# Side-chain replacements in a nanobody against a RimI-like acetylase

The surface covered by the starting nanobody is mostly helical, with a hydrophobic patch of leucines and alanine beside acidic side chains and adjoining loops. It belongs to a ribosomal protein S18 acetylase RimI-like enzyme from Actinomycetes, and the sequence used may be a single domain. Nothing here is measured at the bench: all structures and effects on binding are computed.

Target: MDADVAIVPMGLGHLRQVLDLGHQVFDTGTKPYTSWSLTSVAEHLDSPDNACWVALDSDRVVGFVLGSMEFELRDDWGYLEWIAVAPDMQGHGIAGRLVEACSAALFARGARRIVTDVESSNTASATLMTRRGFHPAATVTLFVRPNPNDPDAADDAALPPIAPGTKRDLIRRGRLAGDGRGTR

Starting nanobody: EVQLVESGGGLVQPGGSLRLSCAASGRTEGIRVMGWYRQAPGKGRELVAGIYSRTGIPGYADSVKGRFTISRDNAKNTLYLQMNSLRPEDTAVYYCAFSGIRRWDEISEDNAYWGQGTLVTVSS

The two are predicted to dock like this:
Amino acid sequence: MDADVAIVPMGLGHLRQVLDLGHQVFDTGTKPYTSWSLTSVAEHLDSPDNACWVALDSDRVVGFVLGSMEFELRDDWGYLEWIAVAPDMQGHGIAGRLVEACSAALFARGARRIVTDVESSNTASATLMTRRGFHPAATVTLFVRPNPNDPDAADDAALPPIAPGTKRDLIRRGRLAGDGRGTR
Amino acid sequence: EVQLVESGGGLVQPGGSLRLSCAASGRTEGIRVMGWYRQAPGKGRELVAGIYSRTGIPGYADSVKGRFTISRDNAKNTLYLQMNSLRPEDTAVYYCAFSGIRRWDEISEDNAYWGQGTLVTVSS
Repeated sequence: MDADVAIVPMGLGHLRQVLDLGHQVFDTGTKPYTSWSLTSVAEHLDSPDNACWVALDSDRVVGFVLGSMEFELRDDWGYLEWIAVAPDMQGHGIAGRLVEACSAALFARGARRIVTDVESSNTASATLMTRRGFHPAATVTLFVRPNPNDPDAADDAALPPIAPGTKRDLIRRGRLAGDGRGTR
Repeated sequence: EVQLVESGGGLVQPGGSLRLSCAASGRTEGIRVMGWYRQAPGKGRELVAGIYSRTGIPGYADSVKGRFTISRDNAKNTLYLQMNSLRPEDTAVYYCAFSGIRRWDEISEDNAYWGQGTLVTVSS
């Protein structure tokens, strides 16, 4: 029953179920820059200042939120990076409860604001965030130039999806290259 | 500053086992991830296994999953790699790395402390 769902801090015992639920819910096969892996969960849980919560129906993880105080180089911003609710448990307010638990933790840790990034086509998430007090702040557009000498590339402006378990699970080099800060 | 010394490499037959050690000295405050990497002749350095400092959550490259186990002893500041069921393609110089960054996939020559390496040769 939805009334029996408990929101509790995420612990190590929840890790596998959280990973599996994200694999079920996140559409990484059609999105050009979204990946979900053990690293996604572990980097949040390993932080002592994490804002990670699970929704439990008995022993089943039916939802989670992964938040941190680590948005880029900003030290007074919270980041609500990952949130999911099991498809059979959606529509019962679980996501809103997770957003509130994550937000309260981040504000208590000194966040002056919390950032979350939502794709423009994801109206459900945008509605959830608006109801929980988030406001749109910025939009980013990815511009793509297909190779005109590749007939297969000319028909599709969308970026190819990132395969699970690729370079992003093991090594992420592009952030440090060529910007002066990466020489440290 | 952190200084790292690897040991435990050697010559071993296919199917054999080795245990690598990485002794850390110096100030390790702020280290968030630790790992083992390897470089075979003529190839780039690749991740073998990593472990988080606080939670101890481990991760493995697909090629070694089920055969290798990463662990650590916080009291001794030592990182271990237990390598079982060794294959000729595991032949490489093995390096340990300690870093203050939050993701294993961001470790590079510029953002981590590295040891000098220990050679593992798997050959009959």

Numbering is sequential along each chain and follows no antibody scheme. In the binder's CDR2, Ile57 rests on the target's hydrophobic patch, Tyr52 lies over target Ala42, Glu43 and Asp46, and Arg54 and Thr55 hydrogen-bond to Asp46. Binder Arg32 in CDR1 and Arg102 and Arg103 in CDR3 form salt bridges with target Glu70, Glu43 or both.

Every replacement is in the binder. Each mutant is built on and compared with the working design, the best so far.

## 1. Ile57Tyr

The Ile57Tyr change is predicted to hurt binding severely. In CDR2, Ile57 packs against target Leu12, Leu15, Ala42 and Leu45, whereas the tyrosine mutant cannot be placed reliably on the target. A rigid ring with a polar tip probably fits this aliphatic patch poorly. Ile57 stays.

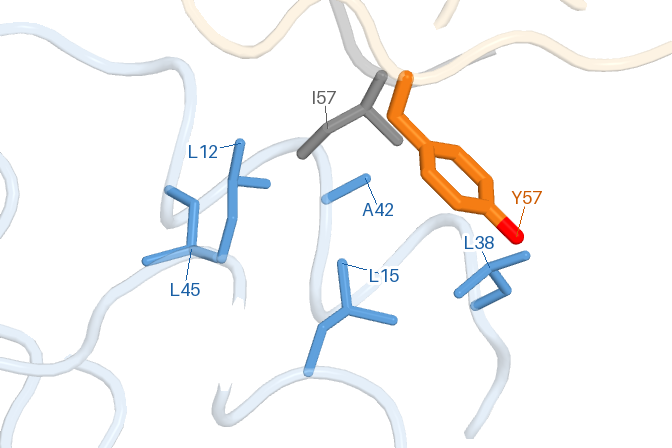
Ile57Tyr near target Leu12, Leu15, Ala42 and Leu45, with the old side chain gray, the new one orange and target residues blue. The close-ups each come from a single predicted structure, whose polar contacts are dashed; a bond that most other predictions lack is treated as absent in the text.

## 2. Ile57Phe/Gly59Tyr

For Ile57Phe/Gly59Tyr, the model expects binding to fall steeply. The pair puts rings in place of the packed isoleucine and a nearby CDR2 glycine that only grazes target Leu38, and no dependable pose results. Phenylalanine has no hydroxyl, so bulk may be the trouble at 57, although Tyr59 could also be responsible. Neither is kept.

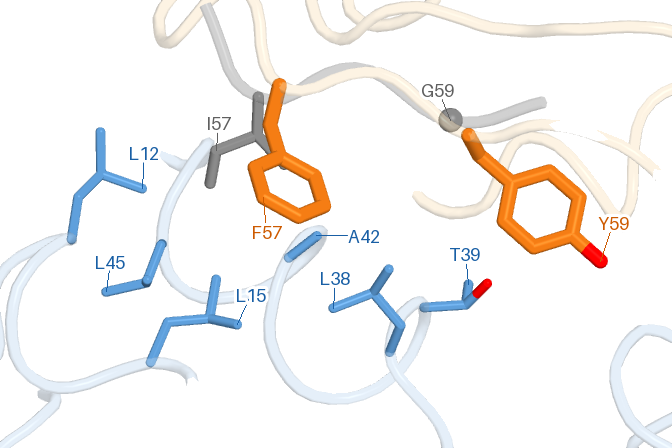
Ile57Phe/Gly59Tyr beside target Leu12, Leu15, Leu38, Thr39, Ala42 and Leu45.

## 3. Arg32Lys/Arg102Asp/Asp110Ser

In terms of predicted binding, Arg32Lys/Arg102Asp/Asp110Ser makes the binder far inferior to the working design. Both arginines pair with target Glu70, and Arg102 also pairs with Glu43, while Asp110 in CDR3 only brushes target Arg184. The mutant's pose is uncertain. An aspartate facing these glutamates plausibly repels them, but the replacements cannot be judged separately. All are dropped.

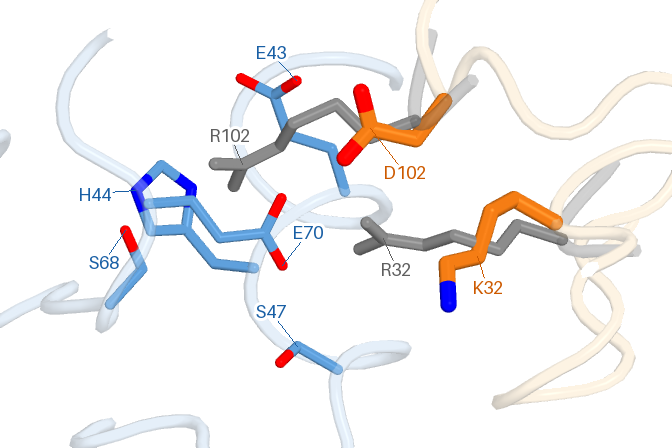
Arg102Asp and Arg32Lys, laid onto the earlier design's pose, near target Glu43 and Glu70.

## 4. Arg102Tyr

With Arg102Tyr, predicted binding worsens. Arg102 packs on target Glu43 and Glu70, forms salt bridges with both and hydrogen-bonds to the Glu70 backbone. Neutral tyrosine cannot make salt bridges, and the model settles on no trustworthy pose. The present arrangement seems to rely on this arginine, which is retained.

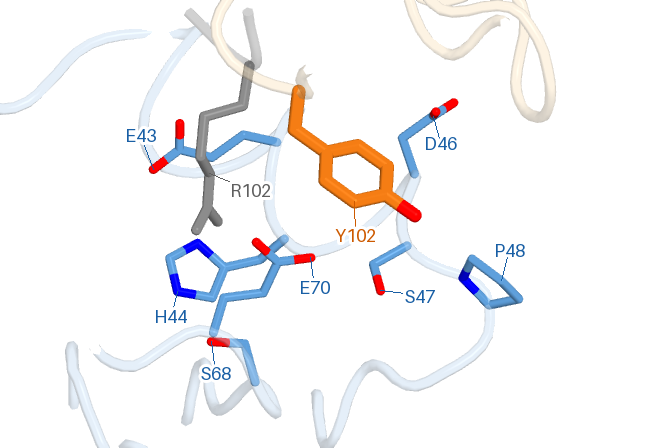
Arg102Tyr among target Glu43, Asp46, Ser47 and Glu70.

## 5. Asp105Val

Owing to Asp105Val, the modelled complex weakens greatly. Asp105 in CDR3 has no persistent contact with the target, yet the valine mutant lacks a reliable pose. The contacts do not explain this, though an effect on loop shape is possible. Asp105 remains.

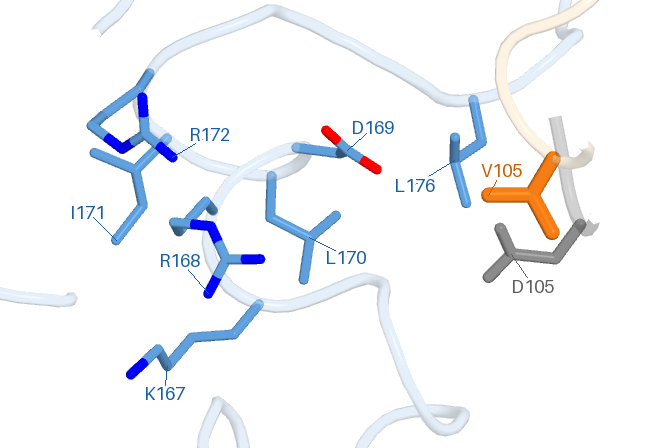
Asp105Val with the target stretch from Lys167 to Arg172.

## 6. Arg54Met

The Arg54Met change hurts predicted binding. In CDR2, Arg54 hydrogen-bonds to the backbone of target Leu45, Asp46 and Ser47. Methionine keeps the packing on Asp46 and Pro48 and the bond from its own backbone to Asp46, but its side chain cannot donate hydrogen bonds.

Binder Thr55 gains packing on target Leu12 and Leu45, and binder Arg102 gains a hydrogen bond to target His44. These apparently fail to make up for the lost polar contacts, and the mutant is set aside.

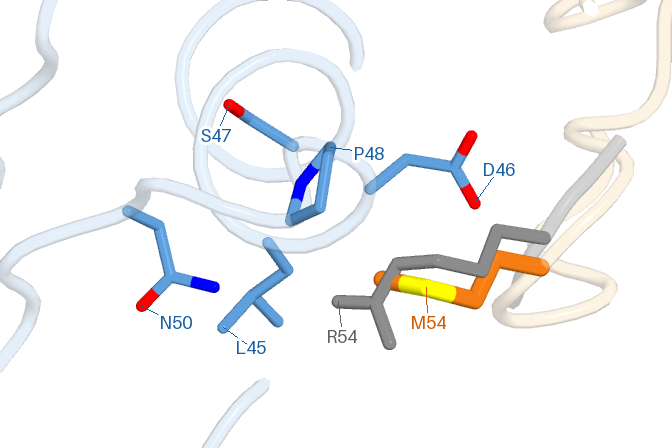
Arg54Met against target Leu45, Asp46, Ser47 and Pro48.

## 7. Arg54Asn/Gly59Val/Arg102His

For Arg54Asn/Gly59Val/Arg102His, the model expects binding to rise. Asn54 reaches less far than arginine but, unlike methionine, keeps a hydrogen bond to the backbone of target Asp46. Val59 packs on target Leu38, which glycine hardly reached. His102 trades the arginine's salt bridges for a hydrogen bond to target Glu70.

The binder also moves: its Arg103 stops packing on target Thr39 and meets Arg168, and its Asp105 nears the like-charged target Asp169. Added hydrophobic packing at 59 is a plausible benefit, but no replacement can be credited alone. This mutant becomes the working design.

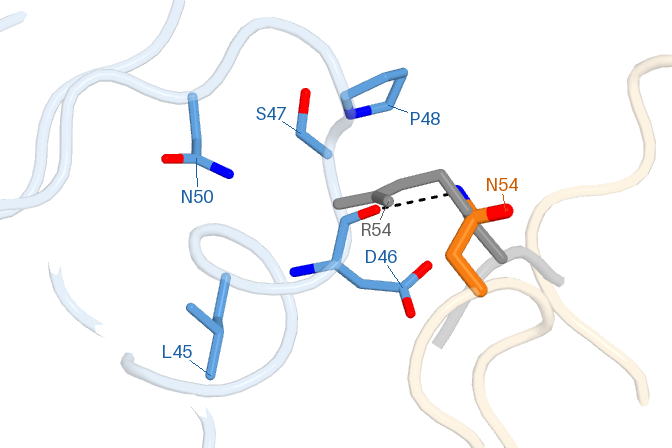
Arg54Asn beside target Leu45, Asp46, Ser47 and Pro48.

## 8. His102Tyr

In terms of predicted binding, His102Tyr makes the binder superior to the working design. Histidine hydrogen-bonds to target Glu70. Tyrosine instead packs on Glu43, Asp46 and Ser47, and hydrogen-bonds to Asp46 and to the backbone of Asp46 and Ser47. The pose shifts, separating binder Arg103 from target Arg168 and binder Asp105 from target Asp169.

The closer fit and the relief of like charges probably both help. Tyrosine here lowered predicted binding in mutant 4, against arginine and without Asn54 and Val59, so its value appears to depend on the surrounding design. Tyr102 is carried forward.

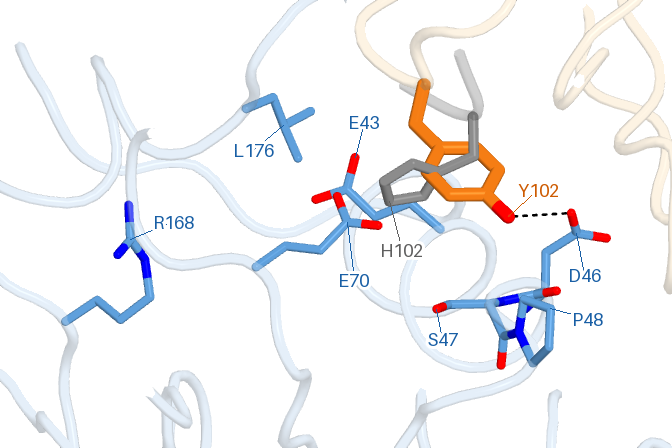
His102Tyr with target Glu43, Asp46, Ser47 and Glu70.

## 9. Tyr52Phe/Ile57Val

With Tyr52Phe/Ile57Val, predicted binding worsens markedly. In a shifted pose, Phe52 keeps the tyrosine's packing on target Ala42, Glu43 and Asp46 and adds Thr39. Ile57 spans target Leu12, Leu15, Leu38 and Ala42, but the shorter valine reaches only Ala42. Underfilling the patch is the likelier cause, though the missing hydroxyl at 52 may contribute. Both are discarded.

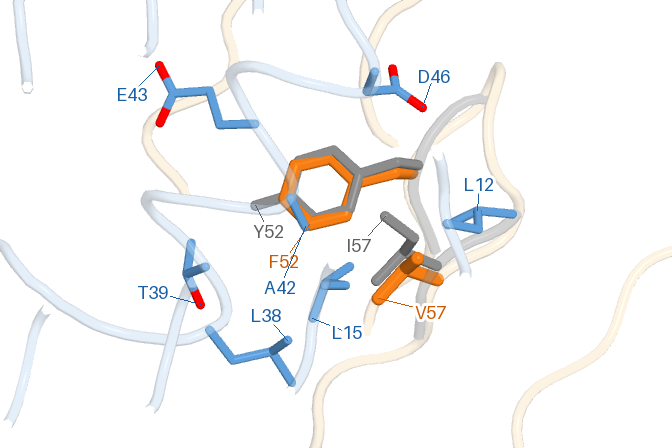
Tyr52Phe/Ile57Val over target Leu12, Leu15, Leu38, Ala42, Glu43 and Asp46.

## 10. Asn54Arg/Ile101Arg

Under Asn54Arg/Ile101Arg, the modelled complex stays about as strong as before. The pose moves, but Arg54 reproduces the asparagine's hydrogen bonds with target Asp46 and adds packing on Pro48. CDR3 position 101 makes no lasting contact with either side chain. This suggests that hydrogen bonding matters more at 54 than length or charge. The working design is unchanged.

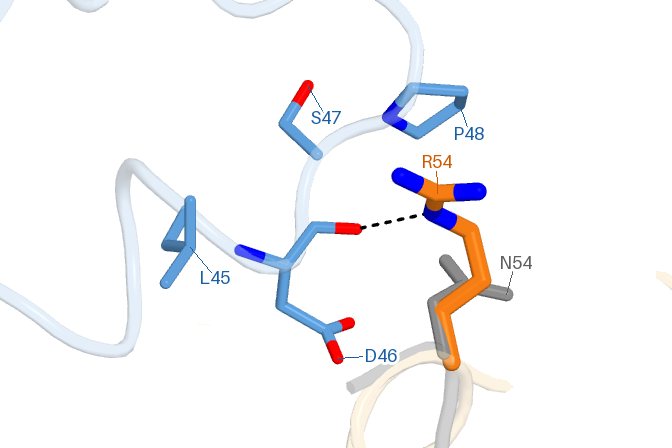
Asn54Arg next to target Leu45, Asp46, Ser47 and Pro48.

## 11. Tyr102His/Tyr113Leu

The Tyr102His/Tyr113Leu change is predicted to hurt binding. As the binder shifts, His102 packs on and hydrogen-bonds to target Glu70, abandoning the tyrosine's contacts with Glu43, Asp46 and Ser47. In CDR3, Leu113 loses the packing that Tyr113 makes on target Thr183. The result agrees with mutant 8, although position 113 may share in the cost. Both tyrosines stay.

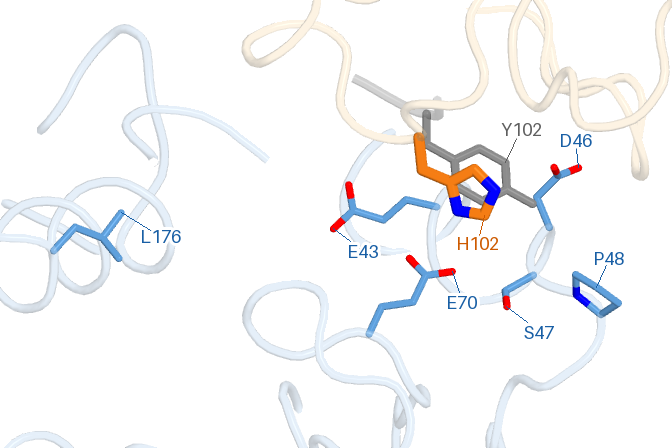
Tyr102His near target Glu43, Asp46, Ser47 and Glu70.

## 12. Arg32Leu/Ala112Leu

For Arg32Leu/Ala112Leu, the model expects binding to fall sharply. Leucine cannot sustain the salt bridge from Arg32 to target Glu70, and the other replacement enlarges a CDR3 alanine that skims target Gly182. No credible pose emerges. Lost charge pairing, crowding at 112 or both could be responsible, and neither replacement is adopted.

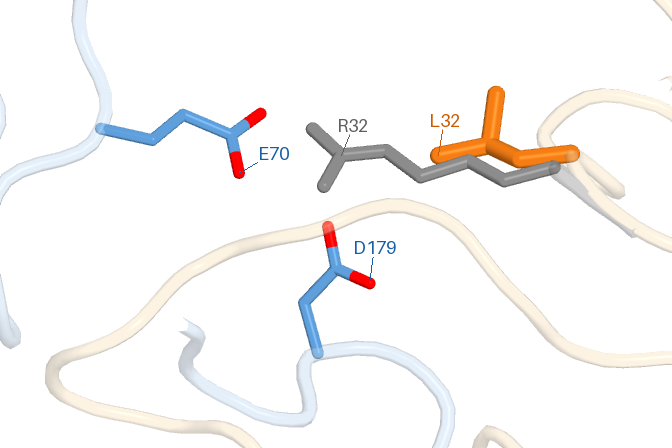
Arg32Leu, laid onto the earlier design's pose, near target Glu70 and Asp179.

## 13. Asn54Arg/Tyr102Arg/Asp110Gly

In terms of predicted binding, Asn54Arg/Tyr102Arg/Asp110Gly leaves the binder far inferior to the working design. Arg54 still hydrogen-bonds to target Asp46 and also reaches the Leu45 backbone. Arg102 packs on target Glu43 and pairs with Glu70, but gives up the tyrosine's bonds to Asp46 and Ser47. Gly110 loses a faint contact with target Arg181.

In the altered pose, binder Arg103 pairs with target Glu43 and binder Val59 gains target Thr39, while binder Thr55 leaves target Leu45. Since Arg54 was tolerated in mutant 10, suspicion falls on 102 and 110. New salt bridges evidently do not guarantee a better prediction, and the mutant is dropped.

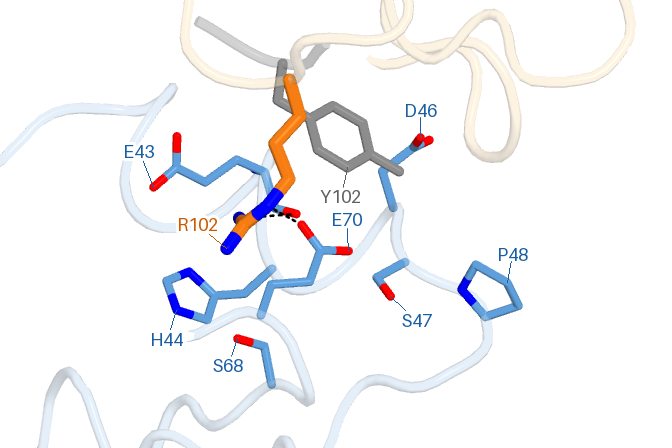
Tyr102Arg among target Glu43, Asp46, Ser47 and Glu70.

## 14. Pro58Thr/Arg103Lys

With Pro58Thr/Arg103Lys, predicted binding improves. CDR2 position 58 only grazes target Leu38 before and after. Arg103 scarcely meets target Glu43 in the working design, whereas Lys103, in a shifted pose, packs on it and forms a salt bridge, despite lying near the like-charged target Arg173.

That pairing may account for the gain, but removing proline could also let CDR2 settle differently. Both replacements enter the working design.

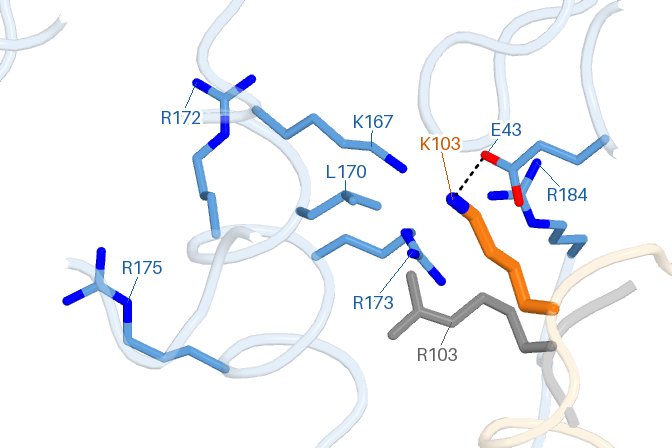
Arg103Lys with target Glu43 and Arg173.

## 15. Tyr52Phe/Tyr102Arg/Lys103Arg

Owing to Tyr52Phe/Tyr102Arg/Lys103Arg, the modelled complex weakens greatly. Phe52 packs on the same target residues as tyrosine. Arg102 pairs with target Glu70 and hydrogen-bonds to Ser68 and the Glu43 backbone, but leaves Asp46 and Ser47. Arg103 keeps the salt bridge to target Glu43 and adds one to Glu81.

As in mutant 13, the binder moves and its Thr55 comes off target Leu45. Losing Tyr102 is the shared suspect, though Phe52 also appeared in the unfavorable mutant 9. None is kept.

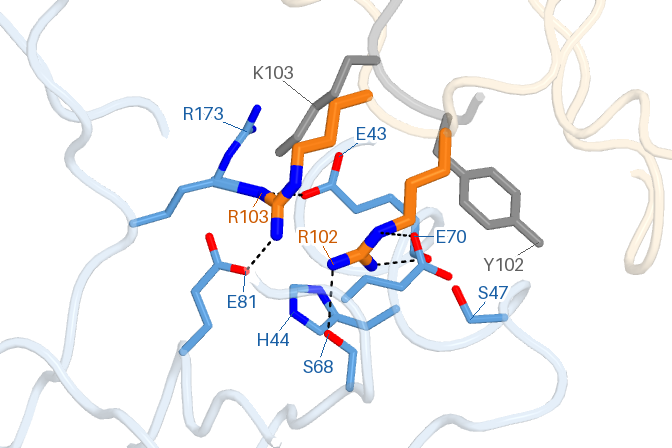
Tyr102Arg/Lys103Arg near target Glu43, Ser68, Glu70 and Glu81.

## 16. Val59Gly/Asn111Ser

The Val59Gly/Asn111Ser change is predicted to hurt binding badly. Val59 packs on target Leu38 and Thr39, while glycine barely reaches Leu38. Ser111 in CDR3 loses the asparagine's slight contact with target Arg181.

The pose changes too, breaking the hydrogen bonds from binder Tyr102 to target Asp46 and the salt bridge from binder Glu106 to target Arg173. Val59 may brace the whole arrangement, although its effect is not isolated. The working design stands.

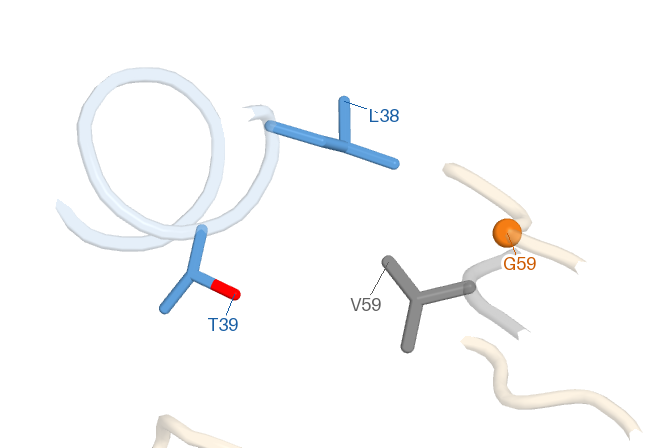
Val59Gly beside target Leu38 and Thr39.

## The best design

Mutant 14 is the best overall, carrying Arg54Asn/Pro58Thr/Gly59Val/Arg102Tyr/Arg103Lys relative to the start. Its predicted binding is far better than the starting nanobody's, and its interface is modelled with confidence.

Final nanobody: EVQLVESGGGLVQPGGSLRLSCAASGRTEGIRVMGWYRQAPGKGRELVAGIYSNTGITVYADSVKGRFTISRDNAKNTLYLQMNSLRPEDTAVYYCAFSGIYKWDEISEDNAYWGQGTLVTVSS

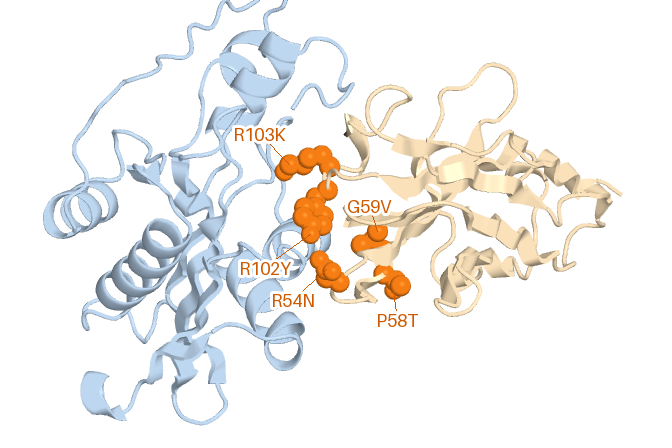
The whole final complex, with the target pale blue, the binder pale orange and side chains that differ from the start as orange spheres.

## What this target wants from a binder

The predictions favor aliphatic side chains on the hydrophobic patch: isoleucine at binder position 57 over target Leu12, Leu15, Leu38 and Ala42, and valine at 59 over Leu38 and Thr39.

Target Asp46 is the polar center. The favored arrangement surrounds it with binder Tyr52, Thr55, a hydrogen-bond donor such as asparagine or arginine at 54, and Tyr102, which is favored in the design carrying Asn54 and Val59.

Complementary charges complete the modelled interface. Binder Arg32 and Lys103 pair with target Glu70 and Glu43, and binder Glu106 and Asp110 pair with target Arg173 and Arg181. Lys103 was introduced together with Thr58, so the two are best kept together.

The predictions argue against tyrosine at 57, methionine at 54 and valine at 105. Evidence from combined replacements also cautions against phenylalanine at 52 or 57, valine at 57, a return to glycine at 59, aspartate at 102 and replacing Arg32. Once Tyr102 is seated on target Asp46 and Ser47, the predictions favor keeping it over trading it for more salt bridges.